Target, an antitoxin Xre-like helix-turn-helix domain-containing protein from Leisingera sp.: MTVDEDELRAIMGAVQRLFALWQLTDEQSAVLLGVTEKTWVRFRSGDHDGPIAADIWKRAANLLSIHASLQVLIGKPQCLKWIHRPNSAPMFAGQSALNTMIDGGLPAIERVKEYLQAELAQ
Starting binder, a nanobody: QVQLQESGGGLVQAGGSLRLSCTASGRTSRNSLMGWFRQAPGKEREFVATVIGNLELPDYADSVKGRFTISRDNAKNTVYLQMNSLKPEDTAVYYCAALENLEAPSSYSSFYWGQGTQVTVSS

Co-folded model of the target and the binder:
Amino acid sequence: MTVDEDELRAIMGAVQRLFALWQLTDEQSAVLLGVTEKTWVRFRSGDHDGPIAADIWKRAANLLSIHASLQVLIGKPQCLKWIHRPNSAPMFAGQSALNTMIDGGLPAIERVKEYLQAELAQ
Amino acid sequence: QVQLQESGGGLVQAGGSLRLSCTASGRTSRNSLMGWFRQAPGKEREFVATVIGNLELPDYADSVKGRFTISRDNAKNTVYLQMNSLKPEDTAVYYCAALENLEAPSSYSSFYWGQGTQVTVSS
Repeated sequence: MTVDEDELRAIMGAVQRLFALWQLTDEQSAVLLGVTEKTWVRFRSGDHDGPIAADIWKRAANLLSIHASLQVLIGKPQCLKWIHRPNSAPMFAGQSALNTMIDGGLPAIERVKEYLQAELAQ
Repeated sequence: QVQLQESGGGLVQAGGSLRLSCTASGRTSRNSLMGWFRQAPGKEREFVATVIGNLELPDYADSVKGRFTISRDNAKNTVYLQMNSLKPEDTAVYYCAALENLEAPSSYSSFYWGQGTQVTVSS
């Protein structure tokens, strides 16, 4: 058994549950993860085809880190709602964090993660 | 850098229960992924269960859903696997694993692994 397969199973399982908790559509989930909707539906059903692209892995890892940071910063149930709320902070400019990440891809996901980690460090 | 120590394995009759513990020493982050894998003789290691962060994202292999429960006590740096309704097919070495750095992709593994604890379920 390869070590990459274990990491993929663990990470993608966590991502699937996170997206369910965030109540994302399949379309939103696919765009956020950087895959086609067909590929996302396959992942959601447990069908993983070995190692994934580094970009997809980075998106998954950053999204999990965002959730973990939100749990610490604002707790339940607000940590599950925050990504949907319009946010007036300059980087969001009235958009939700979810839409900011969907529009901006991996760079935006990284910026949101860094923003939240900076808030934790204070 | 992270060291994992499993405990709680042993011999149990089919239908019985066991609770595995895995304590992390060294540096762990509050957003680490921790979990359990198992390997039966002559078989590939397989995923059993994971949890991430303080809680909230438990995941299970289909073969153990409804019978096993993963939980985590961050104050003790410990993850638990409660195994109920055990079957002979659950016989394996159970390995604790932790993914310390979610932000750094690995070409192979970012998991830290325990030494394993034997679980034997007799019929």

Every structure and outcome here is computed, not measured: a structure prediction model's score for the interface, rather than a laboratory assay, decides how each variant fares. Residues are numbered sequentially along each chain, and "the parent" means the best design so far.

Trial 1. Tell me whether the P105→A variant, changed in CDR3, gains or loses affinity for the target.

Prediction: Neither; affinity is expected to stay about the same, so the parent remains P105. In the parent, P105 rests against the target's K58. A105 is smaller and holds no steady contact, but the binder's Y108 now touches V3 and W57 of the target. Those new contacts may offset the lost one.

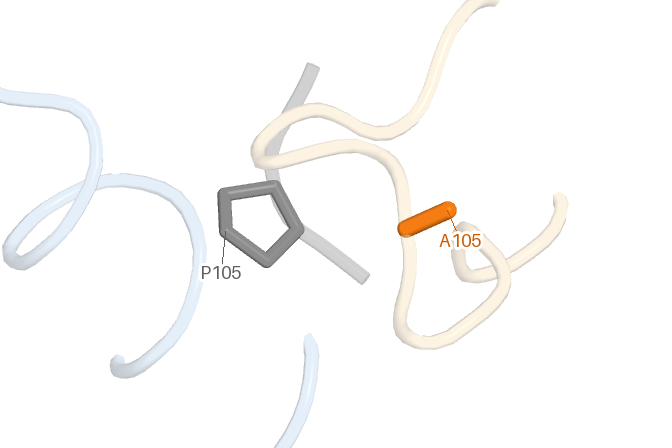
Close-up of P105→A, with the old side chain in gray and the new one in orange; the target's residues would be blue, but none is close enough to be drawn. Only one of the repeated predictions is pictured each time, with dashes for its possible hydrogen bonds; the text follows the consensus of the predictions, so the two can differ.

Trial 2. May I ask you to tell me whether the E56→D + P58→I variant, changed twice in CDR2, binds the target less or more avidly than the parent?

Prediction: More avidly, and both replacements are carried forward. E56 lies against the target's K76; D56 touches Q71 as well and forms a salt bridge with K76. I58 makes a backbone hydrogen bond to the target's R17, a bond that the backbone of L57 made before. The pairing of opposite charges at K76 probably helps, but the trial can't divide the credit between the two replacements.

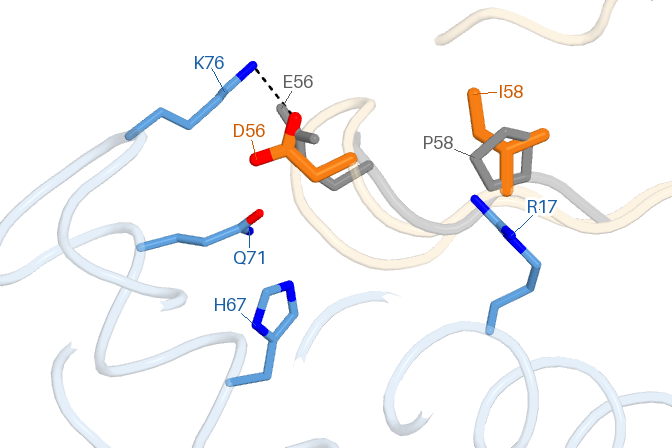
Close-up of E56→D + P58→I, with R17, H67, Q71 and K76 of the target.

Trial 3. Is it true that L102→V, in CDR3, would leave binding to the target unaffected?

Prediction: No, binding would drop by a large margin, and the parent keeps L102. L102 nestles against the target's L64, whereas the shorter V102 meets K58. Trading a greasy partner for a charged one may cost something. Yet the binder's W113 gains a hydrogen bond to E7 while F111 loses its backbone bond to the same residue, and the contacts don't really account for so steep a fall.

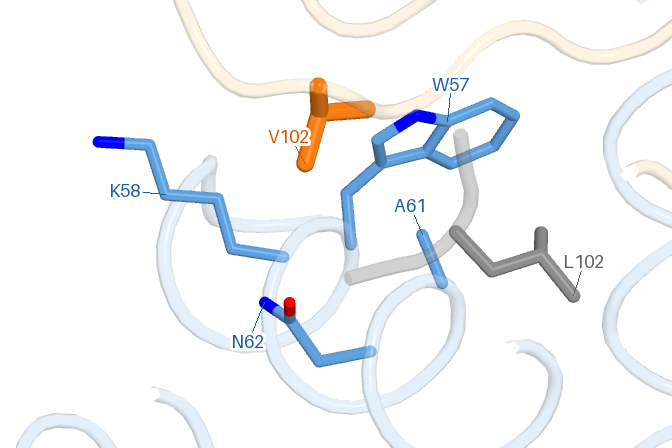
Close-up of L102→V, with W57, K58, A61 and N62 of the target.

Trial 4. Relative to the parent, is the N31→Q + L33→M + N54→Q variant, with two changes in CDR1 and one in CDR2, a tighter or a looser binder of the target?

Prediction: Neither; affinity is modelled as matching the parent's, and none of the three is adopted. Q31 stays against the target's A68, as N31 did. M33 keeps L33's contact with A10 and adds I11. Q54 makes a backbone hydrogen bond to Q71, which N54 only approached. Each replacement resembles the original in polarity, which may be why so little changes, even with extra contacts.

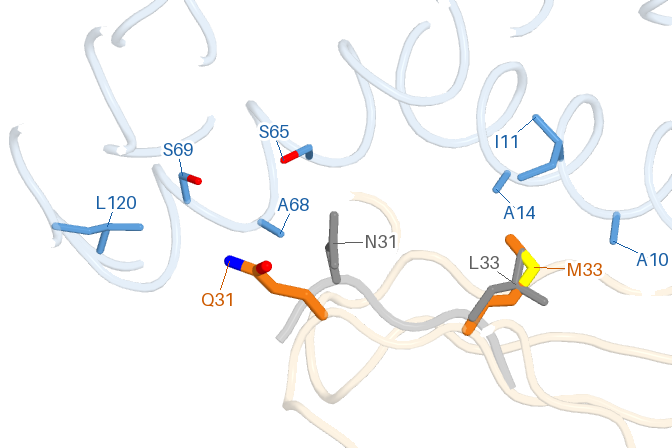
Close-up of N31→Q + L33→M, with A10, I11, A14, S65, A68, S69 and L120 of the target.

Trial 5. If we make L57→Q, in CDR2, do we lose affinity?

Prediction: Yes, affinity falls far below the parent's, and L57 stays. L57 sits against R17, L18 and H67 of the target. With Q57 the model can't place the complex with confidence, so there are no new contacts to read. A polar side chain is probably a poor match for the greasy L18.

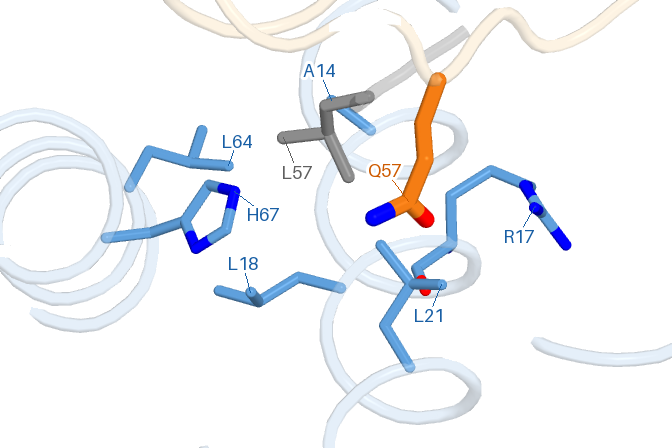
Close-up of L57→Q, with A14, R17, L18, L21, L64 and H67 of the target.

Trial 6. Would L57→M + D59→K + E103→H, two changes in CDR2 and one in CDR3, help or hurt the interaction with the target?

Prediction: Hurt, and badly; the parent is kept. L57 has the contacts just described. D59 forms a salt bridge with the target's R9 and also touches G13 and R17, while E103 hovers loosely near S65, K113 and Q117. The variant gets no reliable pose. K59 would set a positive charge near two arginines, a likely source of trouble, but the three changes aren't separated.

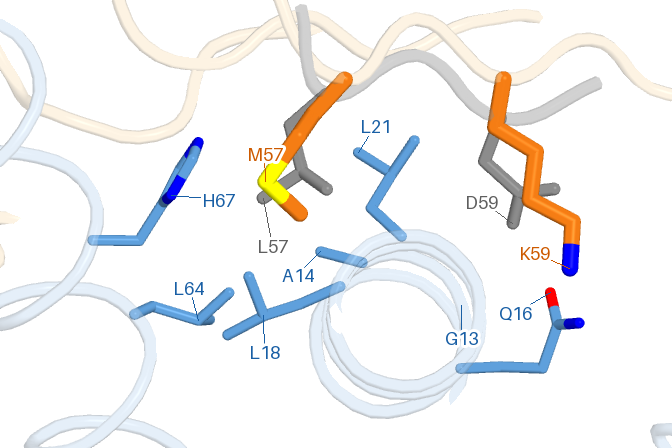
Close-up of L57→M + D59→K, with G13, A14, Q16, L18, L21, L64 and H67 of the target.

Trial 7. Tell me whether the D56→E + I58→Q + D59→T variant, all in CDR2, gains or loses affinity for the target.

Prediction: It loses a great deal of affinity, and the parent stands. Three links are at stake: D56's salt bridge with the target's K76, the backbone bond from I58 to R17, and D59's salt bridge with R9. The model finds no trustworthy arrangement for the variant. E56 keeps its negative charge but T59 doesn't, so the lost charge at 59 is a plausible culprit, though not an isolated one.

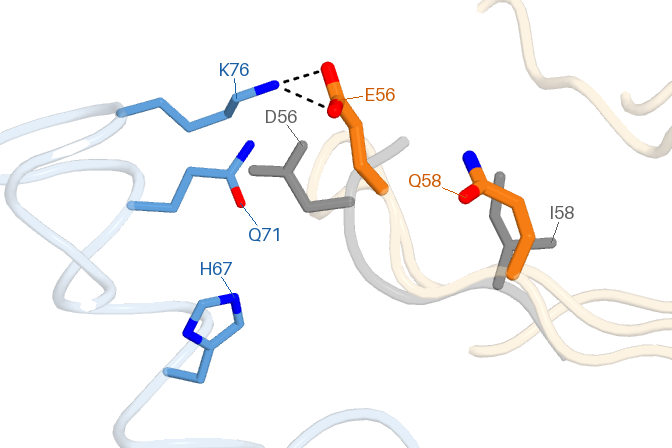
Close-up of D56→E + I58→Q, with H67, Q71 and K76 of the target.

Trial 8. May I ask you to tell me whether the N54→G + P105→A + S106→Y variant, changed once in CDR2 and twice in CDR3, binds the target less or more avidly than the parent?

Prediction: More avidly, and all three replacements join the parent. A105 touches the target's W57 and makes a backbone hydrogen bond to it, where P105 was only loosely near A61. Y106 lies on A61, while S106 had no steady contact. G54, like N54, is only near Q71. Elsewhere, the binder's E103 forms a salt bridge with K113, an attraction that may contribute. The trio shares the credit.

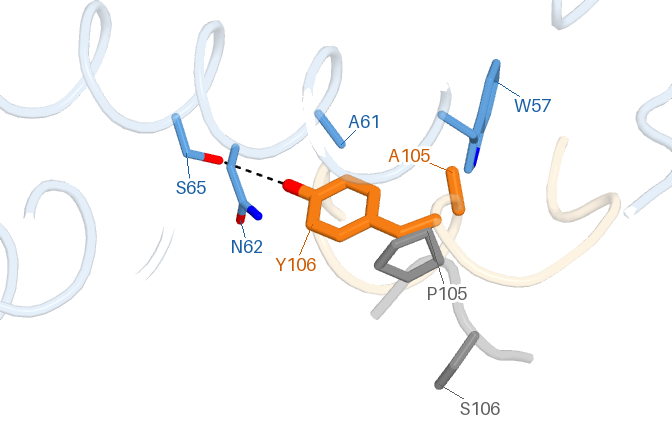
Close-up of S106→Y + P105→A, with W57, A61, N62 and S65 of the target.

Trial 9. Is it true that A105→P, in CDR3, would leave binding to the target unaffected?

Prediction: No, binding would drop, so A105 stays. P105 loses both the packing and the backbone hydrogen bond that A105 had with the target's W57. The binder's D56 also loses a hydrogen bond to H67, though L99 gains contact with I11. The lost hold on W57 is the likely reason. Alanine is therefore favored here in this parent, whereas the same exchange made no real difference in the starting design.

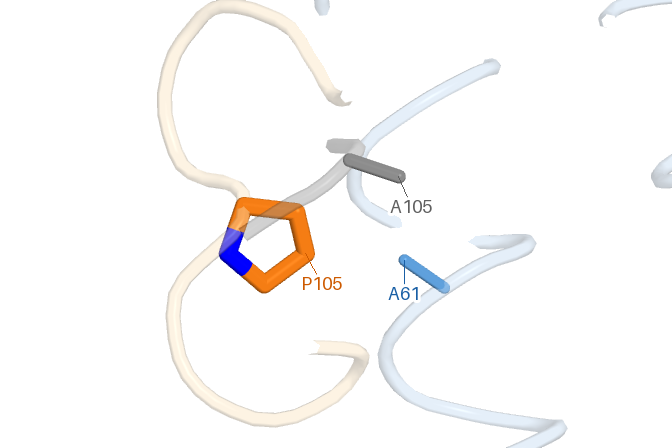
Close-up of A105→P, with A61 of the target.

Trial 10. Relative to the parent, is the G54→S + L102→H + Y106→R variant, with one change in CDR2 and two in CDR3, a tighter or a looser binder of the target?

Prediction: Tighter, and all three are carried forward. The new side chains do little directly: S54 is only near the target's Q71, H102 gives up L102's contacts with L64 and S65, and R106 leaves A61 for the fringe of K113. But the whole pose shifts. The binder's N31 reaches V72, F37 reaches A10, and R45 forms a salt bridge with D4, while E103 loses its salt bridge with K113. The new charge pair at D4 may help; no single replacement can be credited.

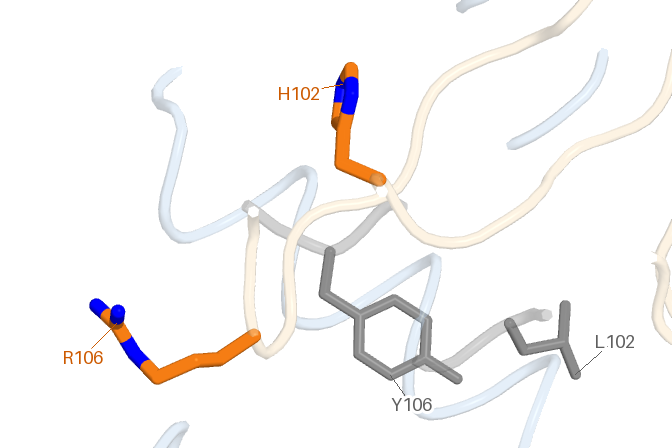
Close-up of Y106→R + L102→H, with no target residue close enough to be drawn.

Trial 11. If we make D59→E, in CDR2, do we lose affinity?

Prediction: Yes, affinity falls drastically, and D59 is retained. D59 now forms salt bridges with both R9 and R17 of the target. E59 has the same charge, yet the model can't settle on a pose. Since glutamate is one carbon longer, the site probably demands the right length as well as the right charge.

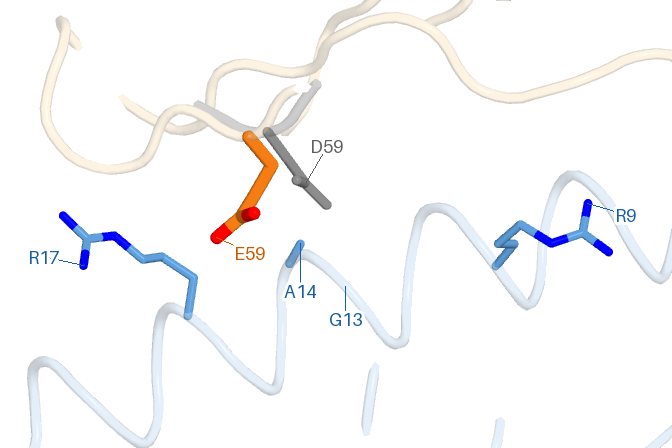
Close-up of D59→E, with R9, G13, A14 and R17 of the target.

Trial 12. Would S107→L + F111→Y, both in CDR3, help or hurt the interaction with the target?

Prediction: Hurt severely; the parent is unchanged. S107 sits loosely among K58, N62, E110 and K113 of the target, and F111 lies against E7 and W57. No dependable pose emerges for the variant. A bulky, greasy leucine probably suits those polar and charged neighbors badly, but the part played by Y111 can't be told apart.

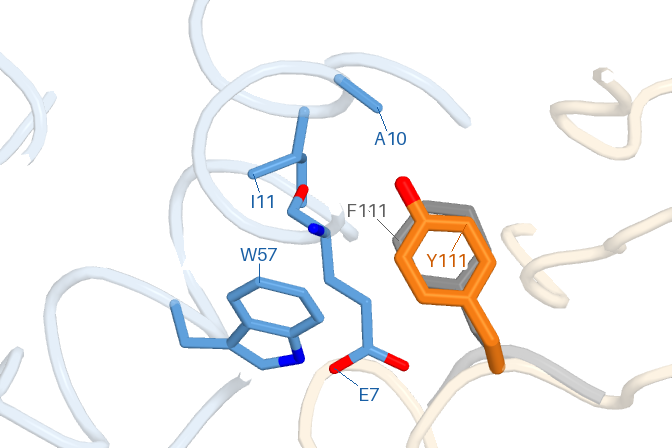
Close-up of F111→Y, with E7, A10, I11 and W57 of the target.

Trial 13. Tell me whether the G53→D + L99→I + S107→Y variant, with one change in CDR2 and two in CDR3, gains or loses affinity for the target.

Prediction: It loses affinity heavily, and nothing is adopted. G53 is merely close to the target's Q71, L99 packs against I11 and A61, and S107 is in its polar surroundings. The variant's placement is too uncertain to read. I99 is as greasy as L99, so the much larger Y107 may be the greater burden, but this remains a guess among three changes.

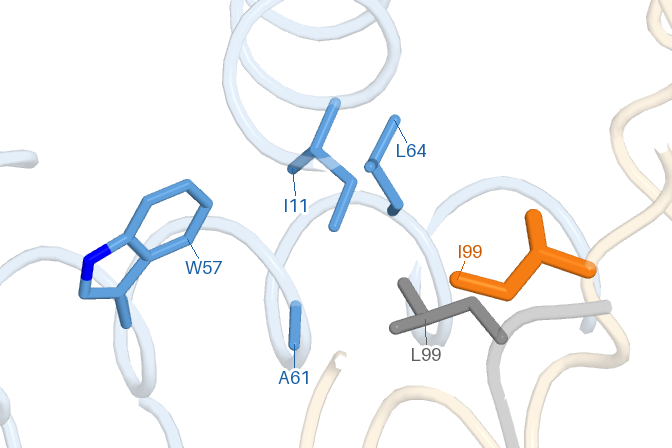
Close-up of L99→I, with I11, W57, A61 and L64 of the target.

Trial 14. May I ask you to tell me whether the I58→Q + L99→Y + F111→Y variant, changed once in CDR2 and twice in CDR3, binds the target less or more avidly than the parent?

Prediction: Far less avidly, so the parent holds. I58 contributes its backbone bond to the target's R17, L99 covers I11 and A61, and F111 meets E7 and W57. None of this can be traced in the variant, which lacks a credible pose. Tyrosine at 99 is bulkier and more polar than leucine, a probable mismatch with I11 and A61, but the blame can't be assigned.

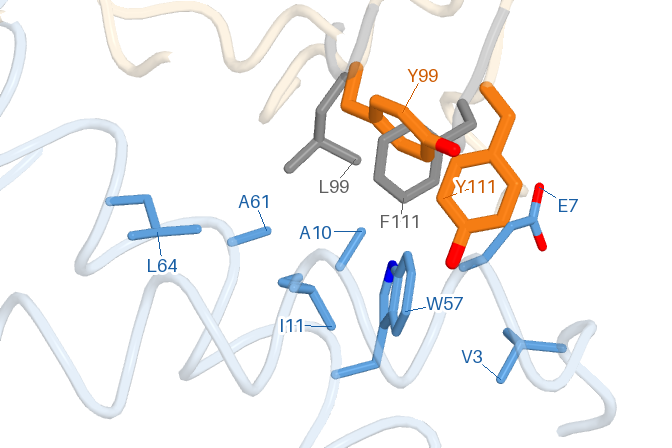
Close-up of L99→Y + F111→Y, with V3, E7, A10, I11, W57, A61 and L64 of the target.

Trial 15. Is it true that N101→Q, in CDR3, would leave binding to the target unaffected?

Prediction: No, binding would rise, and Q101 enters the parent. N101 only skirts K113 and Q117 of the target; Q101 forms a hydrogen bond to Q117. The binder's R30 also gains V72, and R106 a backbone bond to K113, while I52 loses A68 and D56 no longer packs on Q71. Glutamine's extra length probably lets it reach its partner.

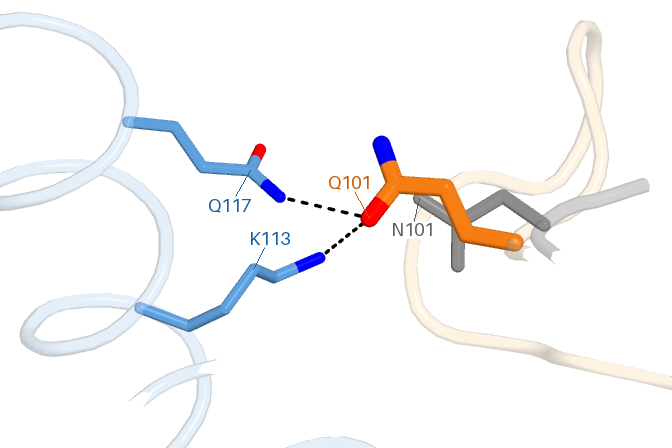
Close-up of N101→Q, with K113 and Q117 of the target.

Trial 16. Relative to the parent, is the N31→M + L33→H + D59→W variant, with two changes in CDR1 and one in CDR2, a tighter or a looser binder of the target?

Prediction: Much looser, and the parent is kept. N31 touches A68 and V72 of the target, L33 touches A14, and D59 holds R9 and R17 through salt bridges. The variant has no pose to rely on. W59 is uncharged and can't replace those salt bridges, which is likely to matter, though the CDR1 changes may also do harm.

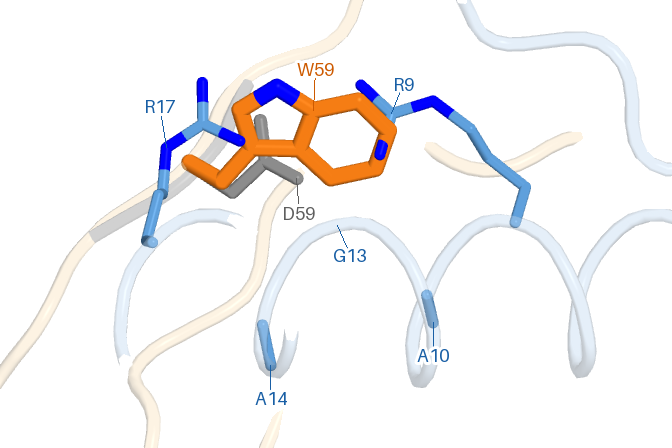
Close-up of D59→W, with R9, A10, G13, A14 and R17 of the target.

Trial 17. If we make L57→V + D59→Y, both in CDR2, do we lose affinity?

Prediction: Yes, affinity falls sharply, and both replacements are rejected. This time the contacts can be read. V57 keeps R17 and L18 of the target and adds A14, but loses L21 and H67. Y59 touches G13 and has no salt bridge to R9 or R17. The binder's Q101 and S107 also lose their hydrogen bonds to Q117 and E110. The missing charge at 59 is a likely cause, with the smaller V57 perhaps adding to it.

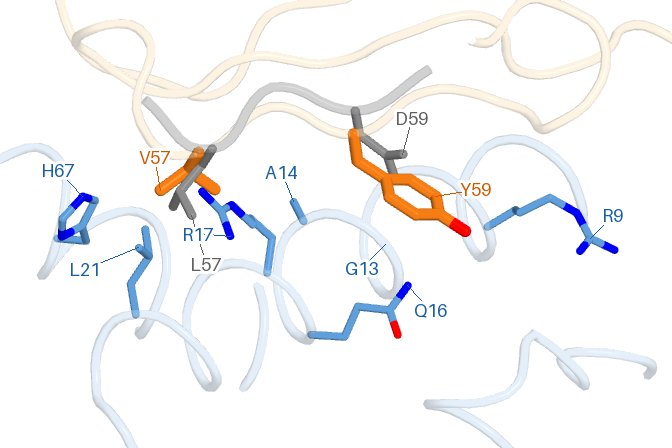
Close-up of L57→V + D59→Y, with R9, G13, A14, Q16, R17, L21 and H67 of the target.

The best design overall is the parent from trial 15, predicted to bind far better than the start. It carries N54→S, E56→D, P58→I, N101→Q, L102→H, P105→A and S106→R: QVQLQESGGGLVQAGGSLRLSCTASGRTSRNSLMGWFRQAPGKEREFVATVIGSLDLIDYADSVKGRFTISRDNAKNTVYLQMNSLKPEDTAVYYCAALEQHEAARSYSSFYWGQGTQVTVSS

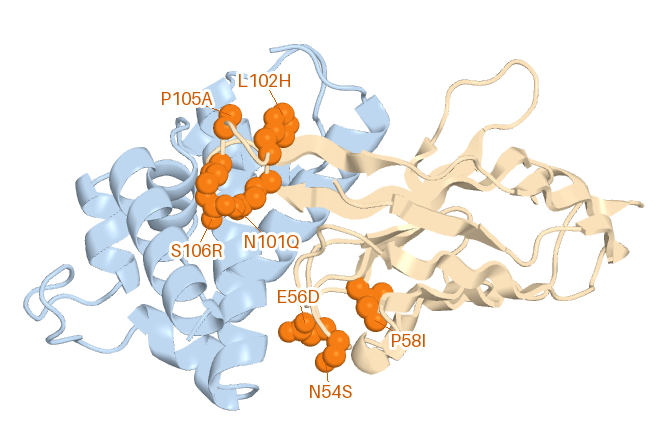
The whole final complex, with the target in pale blue, the binder in pale orange and the side chains that differ from the start as orange spheres.

What does this target want from a binder? The predictions favor an aspartate at 59, facing the target's R9 and R17. Glutamate fails there on its own, and lysine, threonine, tryptophan and tyrosine all fail in combinations. Beside it, position 57 favors leucine against L18, L21 and H67: glutamine fails alone, methionine and valine in company.

In CDR3, keep L99 on I11 and A61, F111 by E7 and W57, and a small serine at 107. Every change tried at these three fails, but always in combination, so the advice is tentative. Glutamine at 101, reaching Q117, is favored by a trial of its own. Alanine at 105 is neutral at first and better than proline later, once it engages W57.

Aspartate at 56 and isoleucine at 58 arrive together in a gain, so their shares are unknown. Position 54 tolerates several small or polar residues. Position 102 is puzzling: valine fails alone, yet histidine belongs to a trio that improves the prediction.

Avoid, above all, losing or lengthening the acid at 59 and putting a polar side chain at 57. Be wary of bulk at 107.